# A nanobody against the ribonuclease VapC

The binder covers a largely helical surface of the bacterial ribonuclease VapC. Leucines, a valine and aromatic side chains form a hydrophobic patch there, bordered by charged residues and a proline-containing loop.

Target sequence: MRLLLDTNVLSEVTKPRPDEAVLKWLHGLDEDRTFISIVSIAEIRRGVALMDAGRKRGALDEWLTYDLPQRFENRIIPVEGPVASAWGDLMALAKRSGRGLASMHGLIAATAVAHQLTLATRNTKDFEGFGIDIVDPWGV

Starting nanobody: QVQLVETGGGLVQPGGSLRLSCTASGFTSRYFVVTWYRQAPGKQRELVAVIYLIDGSTNYTDSVRGRFTISRDNTKNMVYLQMNSLKPEDTAVYYCNVGLFPSWGQGTQVTVSS

Backbone model:
């Protein structure tokens, strides 16, 4: 199974008390078949930039700058032609269907579609109905 | 690639104590979380203890709470698992891991003879 981790799954390990089941689930994954979107890096970078200076901000900044890129390398998927085209199609589908789909969530969904990935997310309902296979690590 | 080395296992009588050590070669300040797992013969690996390096907070599985203590020594970039009041059911190979994805090494054997 080739997985795309949504931002909320990726950031769970940075919490003081991450959900233990999610942590165990992450530790059971095949790393070579697990991907993230550049959009998730953007979302986490924004969150770090909004934090007050301190030990936690510094630790997250180092993790985002050094550890995450080094760990994922080629498994960070950019927003290029295939994702951009899929995004346009998905946003149009959402509008015609009367569904709300935020632009950033649309880019995550488009990455999953363009690269034929299963999306791991806490927000499963936001992505249902767009032809994407979804798993919820928080689901019992 | 990170290499993790677990040390400190051994043979101990029930009620005894051991201190396990976890050392990451090459870098230790880049990780938010260190976990200890154990695997008894014929069982799946189970999570035992977690330490979050940002604030030092800890958590434990119920069967070891109050008996095991995970800690770190910032001056040596080491993480420890202090195991007190050991029981035969604590017999297992113990592994430490860092970050999002584990690198399962050899582990360190803990044997509590009954």
């Amino acid at each position: 199974m080739r997985l795309l981790l949504d931002t909320n799954v990726l950031s769970e390990v940075t919490k003081p008390r991450p959900d233990e089941a999610v942590l165990k689930w992450l530790h059971g994954l095949d790393e070579d078949r697990t991907f993230i979107s550049i959009v998730s890096i953007a979302e986490i970078r924004r969150g770090v930039a909004l934090m007050d200076a301190g030990r936690k901000r510094g630790a997250l900044d180092e993790w985002l700058t050094y550890d995450l890129p080094q760990r994922f390398e080629n498994r960070i998927i950019p927003v290029e032609g295939p994702v951009a085209s899929a995004w346009g199609d998905l946003m149009a589908l959402a509008k015609r269907s009367g569904r709300g789909l935020a632009s950033m969530h649309g880019l995550i969904a488009a990455t999953a579609v363009a690269h034929q990935l299963t999306l791991a997310t806490r927000n499963t309902k936001d992505f249902e109905g767009f032809g994407i296979d979804i798993v919820d690590p928080w689901g019992v | 690639q990170v290499q993790l080395v677990e040390t400190g296992g051994g043979l101990v009588q029930p009620g005894g104590s051991l201190r396990l050590s976890c050392t990451a070669s090459g870098f230790t300040s880049r990780y938010f979380v260190v976990t200890w797992y154990r695997q008894a013969p014929g069982k799946q690996r189970e999570l035992v203890a977690v330490i979050y390096l940002i604030d030092g907070s800890t958590n434990y599985t119920d069967s070891v709470r109050g008996r095991f203590t995970i800690s770190r020594d910032n001056t040596k970039n080491m993480v420890y698992l202090q195991m007190n009041s050991l029981k035969p059911e604590d017999t297992a190979v113990y592994y430490c891991n860092v970050g999002l994805f584990p690198s399962w090494g050899q582990g360190t054997q803990v044997t509590v003879s009954s």

Numbering runs sequentially along each chain, without an antibody scheme. All structures and outcomes here are computed predictions, untested at the bench. Each round mutates the incumbent, the best design so far, and is judged against it.

## Round 1: F to L at position 32, Y to N at position 52

The predicted outcome is essentially unchanged affinity, so the starting design stays. In CDR1, L32 keeps the phenylalanine's contacts with target T14, L60 and W63 but loses A59. In CDR2, N52 trades packing on target P16, R17 and P18 for a hydrogen bond to the K15 backbone. Gains and losses may cancel.

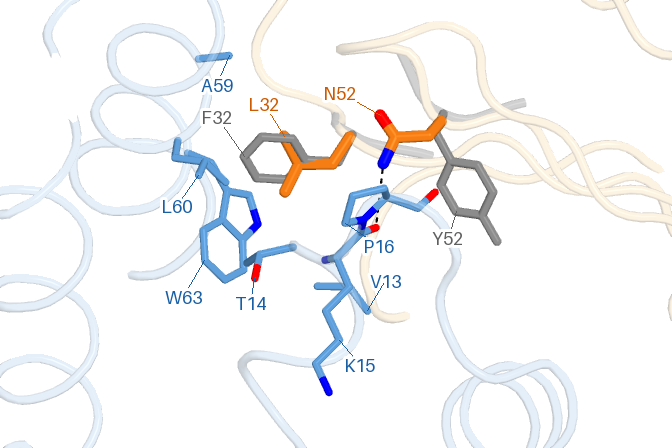
Mutations at 32 and 52 near target K15, P16 and W63, with old side chains gray, new ones orange and target residues blue. Each close-up shows one of several predicted models, with close polar atoms joined by dashes; only those that persist from model to model count as bonds in the text.

## Round 2: D to Y at position 55, F to L at position 101

With these mutations, binding is predicted to improve greatly, and both are carried forward. The aspartate only grazes target P16, whereas Y55 lies against K15, P16 and K56 and hydrogen-bonds to the T14 backbone. An aromatic ring suits proline and the aliphatic stems of lysines. In CDR3, L101 touches less than the phenylalanine but keeps target E31, F72 and the backbone bond to R71. The contacts point toward the tyrosine, though this round cannot divide the credit.

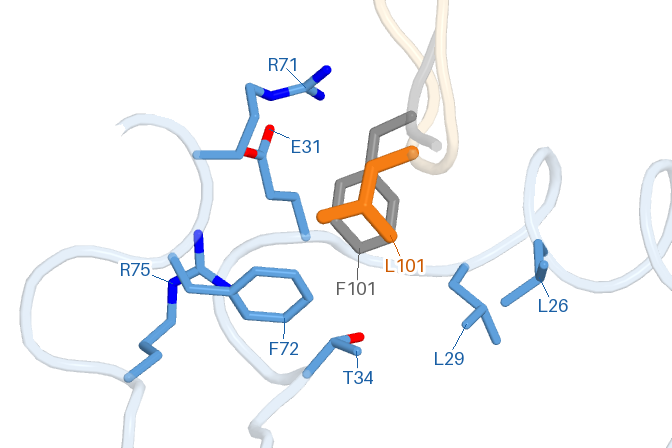
F to L at position 101, beside target E31, R71 and F72.

## Round 3: R to Q at position 30, N to S at 59, L to S at 100, L to I at 101

The model flags a probable large loss of affinity, and the incumbent stands. No reliable pose emerges. In the incumbent, R30 rests on target E62 and Y66, N59 bonds to target E20, and both leucines meet target F72. Serine at 100 seems ill suited to that greasy site, but any of the mutations could contribute.

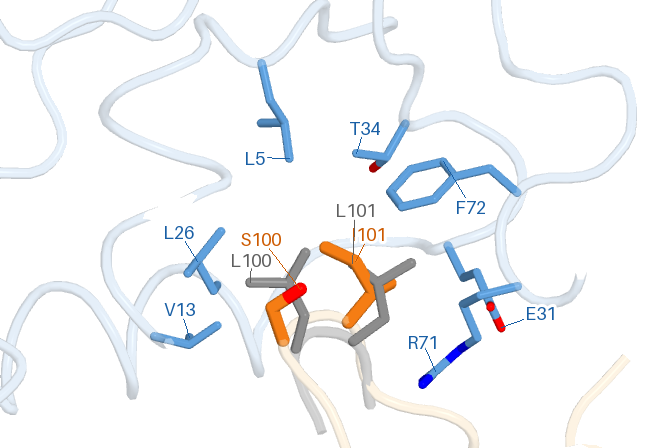
L to S at position 100 and L to I at 101, near target V13, L26 and F72.

## Round 4: S to W at position 57

Under this variant, the predicted interaction is strongly disfavoured, so serine stays. It only brushes target P16, while tryptophan packs on P16 and R17. However, binder Y55 loses target K15 and its bond to T14, suggesting that the bulky ring unsettles its neighbour.

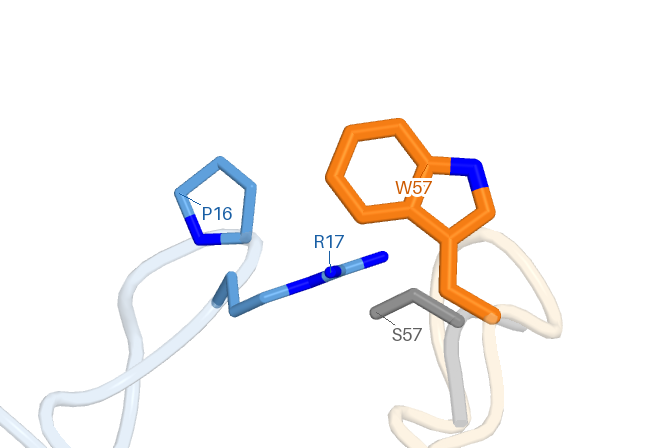
S to W at position 57, beside target P16 and R17.

## Round 5: Y to F at position 31, Y to I at position 52

This variant is expected to bind about as strongly as the incumbent, which remains. Binder residue 31 drifts to the edge of contact with target D67. I52 keeps target P18 but cannot make the tyrosine's hydrogen bond to E20. Neither hydroxyl appears essential.

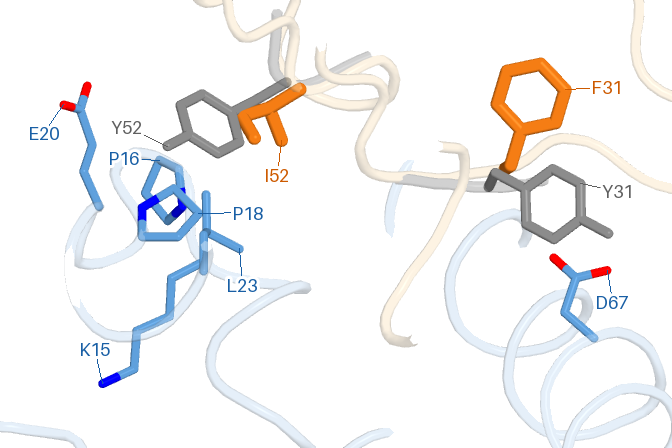
Y to F at position 31 and Y to I at 52, with target D67, P18 and E20.

## Round 6: Y to R at position 31, V to Y at 33, V to A at 50, P to F at 102

The prediction is a large loss of affinity, with no dependable pose, and nothing is kept. Originally, binder Y31 meets target D67, V33 packs on target L23 with V50 just in reach, and P102 sits on target H27. New rings at 33 and 102 might crowd that helix, although the cause cannot be isolated.

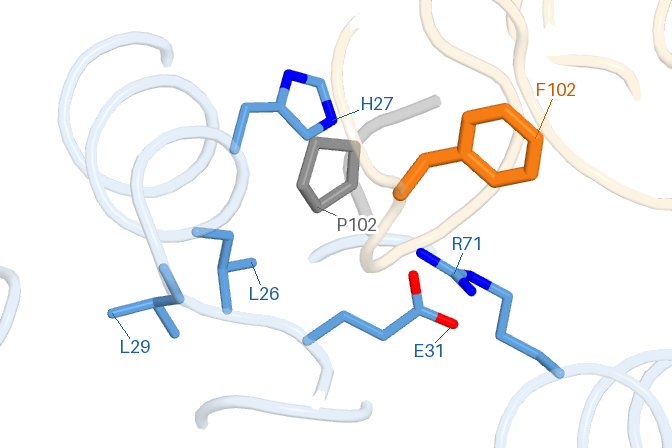
P to F at position 102, near target L26 and H27.

## Round 7: Y to D at position 52, Y to D at 55, L to M at 100, L to F at 101

If these are introduced, modelled binding weakens sharply, so the incumbent stays. M100 adds target L10, and F101 regains target T34 and R71 packing. In CDR2, however, the aspartates reach only target P16. Losing the rings from that loop plausibly outweighs the extra CDR3 contact.

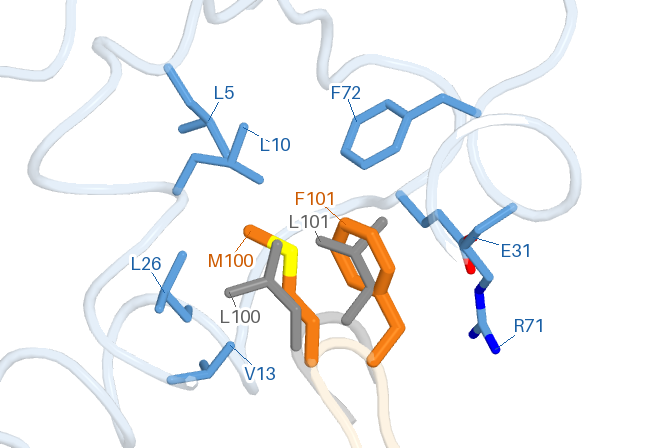
L to M at position 100 and L to F at 101, near target L10, R71 and F72.

## Round 8: T to N at position 35

The model flags a likely large drop in affinity, and threonine is retained. It packs on target H27, whereas the asparagine variant cannot be placed with confidence. Threonine's compact, branched shape may matter here, both against the histidine and for the binder's own strand.

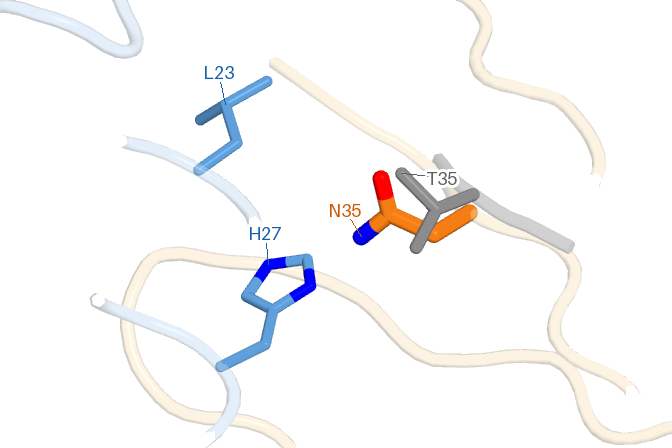
T to N at position 35, near target L23 and H27.

## Round 9: Y to Q at position 31, Y to R at position 55

The computed interaction is heavily disfavoured, and the pair is dropped. The tyrosines cover target D67 and the K15, P16 and K56 patch respectively, and without them no trustworthy pose appears. Arginine between target lysines could be repelled, though its effect is inseparable from the glutamine's.

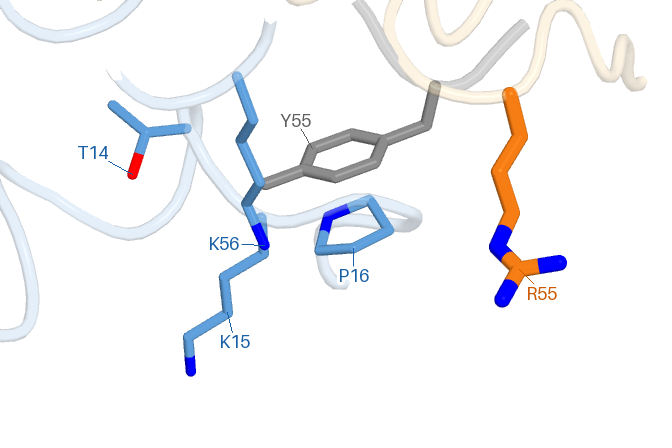
Y to R at position 55, near target K15, P16 and K56.

## Round 10: Y to L at position 55

This variant is predicted to bind far less strongly, so tyrosine stays. Leucine holds target P16 but loses K15, K56 and the bond to T14, while binder I54 slips off target A59. This single mutation suggests that hydrophobicity is insufficient and that the site needs the ring's reach and flat face.

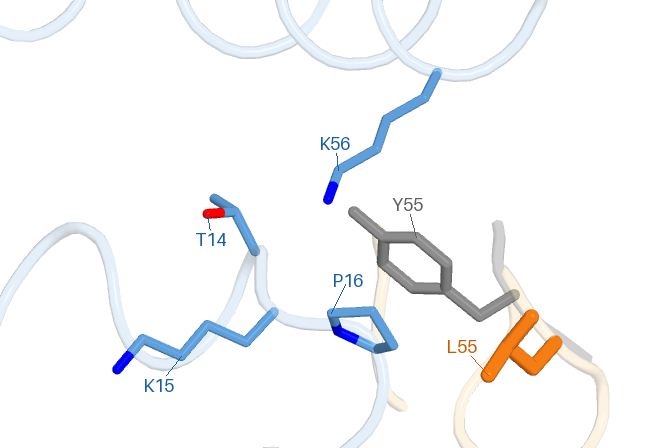
Y to L at position 55, among target T14, K15, P16 and K56.

## Round 11: Y to N at position 52, Y to D at 55, S to T at 57, L to F at 101

The predicted outcome is a loss of affinity, leaving the incumbent in place. N52 bonds to the target K15 backbone, T57 meets target R17, and F101 spreads onto target T34 and R71. These additions apparently cannot make up for binder D55, which again just skims target P16.

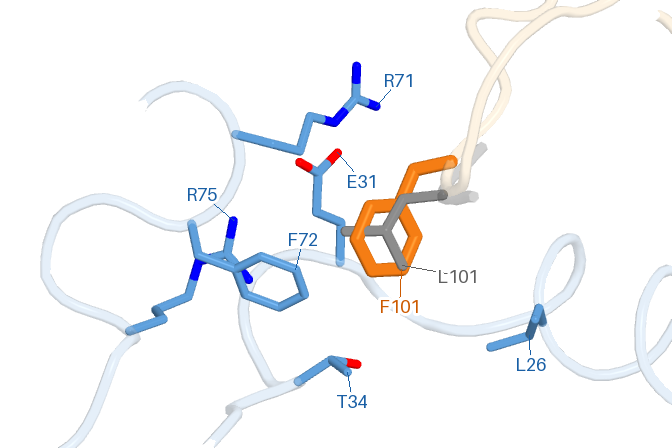
L to F at position 101, beside target E31, T34, R71 and F72.

## Round 12: P to A at position 102

With alanine here, binding is predicted to improve greatly, making this the new incumbent. Both residues pack on target H27, and the contacts do not explain the gain. Indeed, binder Y55 loses its bond to target T14, and binder N97 leaves H27. Removing proline's backbone constraint may let CDR3 settle more comfortably.

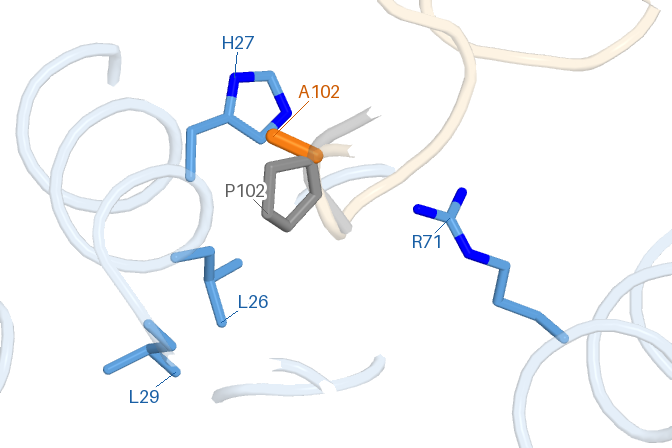
P to A at position 102, beside target H27.

## Round 13: T to F at position 35, A to L at position 102

The model flags a probable steep loss of affinity and offers no credible pose, so neither is kept. Both original side chains are small and touch target H27. Enlarging them together plausibly leaves the histidine too little room.

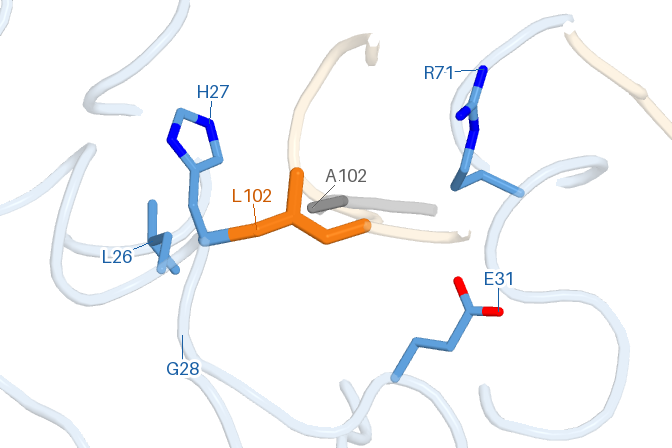
A to L at position 102, near target H27 and E31.

## Round 14: Y to W at position 52, Y to D at 55, G to P at 99, S to L at 103

Under this variant, the modelled interaction is strongly disfavoured, and the incumbent holds. W52 leaves target P18 and L23 to occupy the K15, P16 and K56 patch, while binder D55 makes no lasting contact. L103 stays peripheral. Proline at 99, lacking an amide hydrogen, loses glycine's backbone bond to target H27, and binder T35 also leaves that histidine. Disruption there may cost more than the tryptophan recovers.

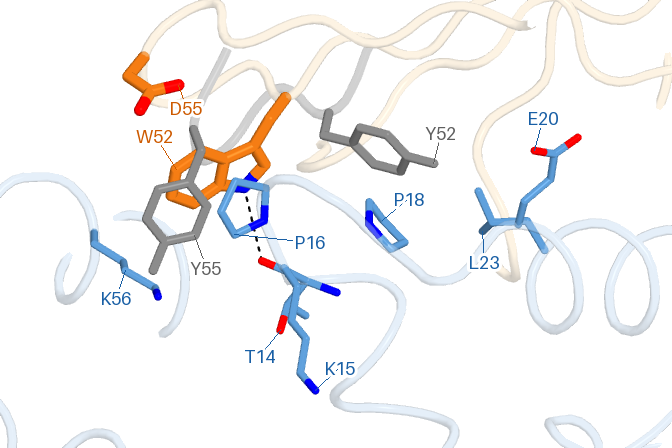
Y to W at position 52 and Y to D at 55, near target K15, P16 and K56.

## Round 15: F to L at position 32, V to A at 34, Y to Q at 52, S to T at 57

This variant is expected to bind more strongly and becomes the incumbent. L32 adds target V13 and T14 to its W63 contact. Q52 leaves target L23, packs along K15, P16 and P18, and bonds to the V13 and K15 backbones. Binder T57 and T58 bond to target P16 and R17 respectively, while binder residue 34 still makes no sustained contact. Better pairing with the loop's exposed backbone may explain the gain, but no mutation is isolated.

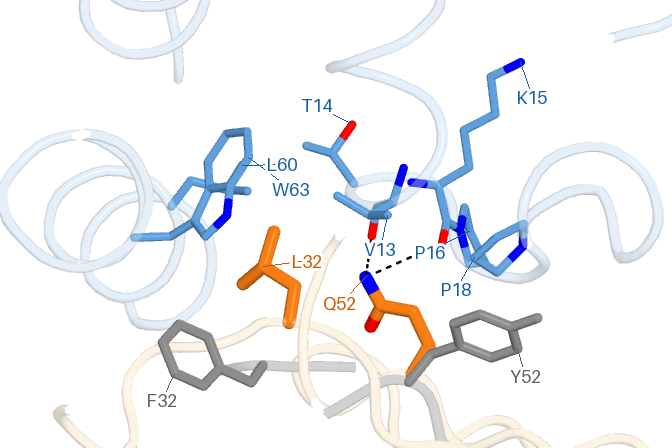
Y to Q at position 52 and F to L at 32, with target V13, K15, P16 and W63.

## Round 16: L to Y at position 100

The prediction is a loss of affinity, so leucine stays. It nestles among target L10, V13, L26 and F72, with a backbone bond to H27. Tyrosine keeps V13 and F72 but swings toward W63, L68 and R71, giving up that bond, and binder V98 loses its backbone bond to target R71. The larger, more polar side chain seems to fit the pocket poorly.

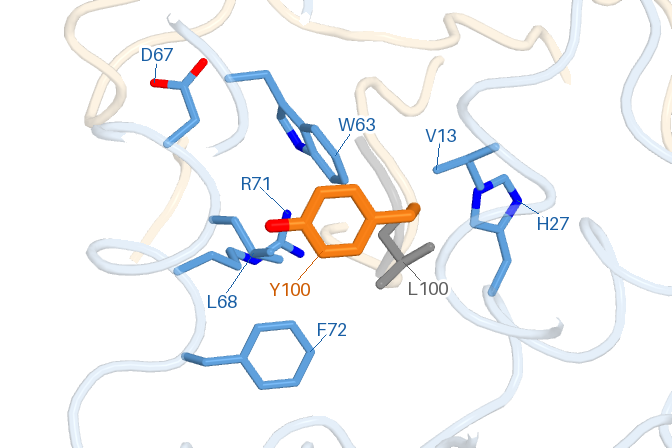
L to Y at position 100, among target V13, W63, L68 and F72.

## Round 17: R to S at position 30, V to I at 50, Y to V at 55, S to G at 103

If these are introduced, predicted binding weakens greatly, and none is kept. S30 forfeits the salt bridge to target E62 and packing on Y66, while binder V55 retains only target P16. I50 meets target E20 and L23 as valine does, and G103 gives up a marginal contact. The shortened side chains at 30 and 55 are the likeliest causes.

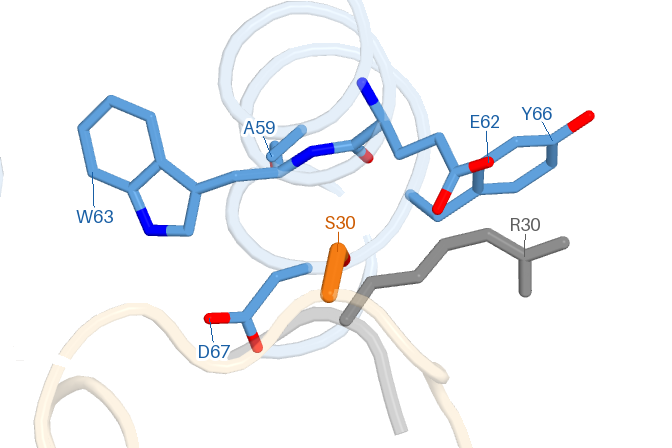
R to S at position 30, near target E62, Y66 and D67.

## Round 18: G to A at position 99, L to F at position 100

The model flags a likely loss of affinity, and the incumbent remains. A99 preserves the backbone bond to target H27. F100 keeps leucine's packing partners and reaches target L5, but loses its own H27 bond, while binder V98 and L101 lose their backbone bonds to target R71. Extra bulk may displace CDR3, with either mutation contributing.

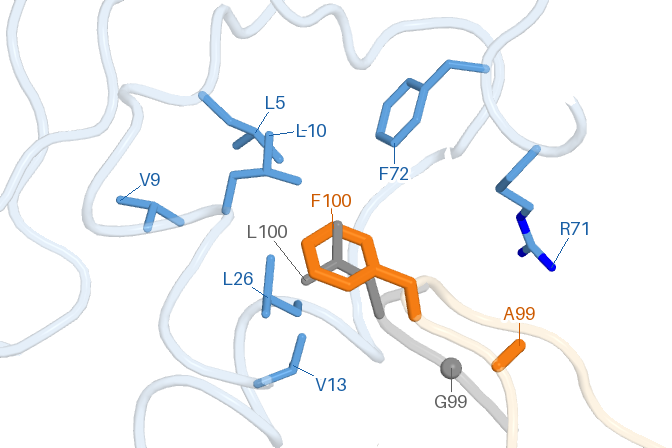
G to A at position 99 and L to F at 100, near target L5, L10, L26 and F72.

## The resulting design

The best design comes from round 15 and also carries the mutations of rounds 2 and 12. It is predicted to bind far better than the start, with a confidently modelled interface.

Final sequence: QVQLVETGGGLVQPGGSLRLSCTASGFTSRYLVATWYRQAPGKQRELVAVIQLIYGTTNYTDSVRGRFTISRDNTKNMVYLQMNSLKPEDTAVYYCNVGLLASWGQGTQVTVSS

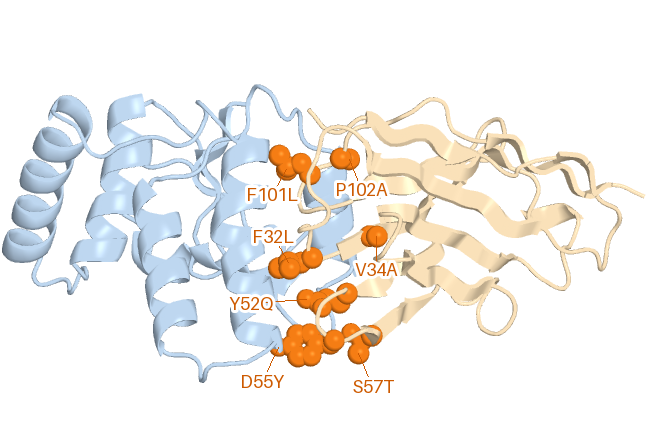
The whole final complex, with the target pale blue, the binder pale orange and side chains that differ from the start as orange spheres.

## What this target wants

The predictions favour a CDR3 that puts leucine at 100 into the pocket formed by target L10, V13, L26 and F72, while its backbone bonds to H27 and R71. Around target H27, they favour compact binder residues, particularly threonine at 35 and alanine at 102.

In CDR2, the clearest preference is tyrosine at 55, lying across target K15, P16 and K56. Glutamine at 52 and threonine at 57 suit the target loop's backbone, although their support comes only in combination. The same caution applies to leucine at 101, leucine at 32 against target W63, and arginine at 30 beside target E62.

The predictions argue against shorter or charged replacements at 55, tryptophan at 57, asparagine at 35, aromatic rings at 100 and added bulk around target H27. Extra contacts seem to help little when they displace those already holding the loops in place.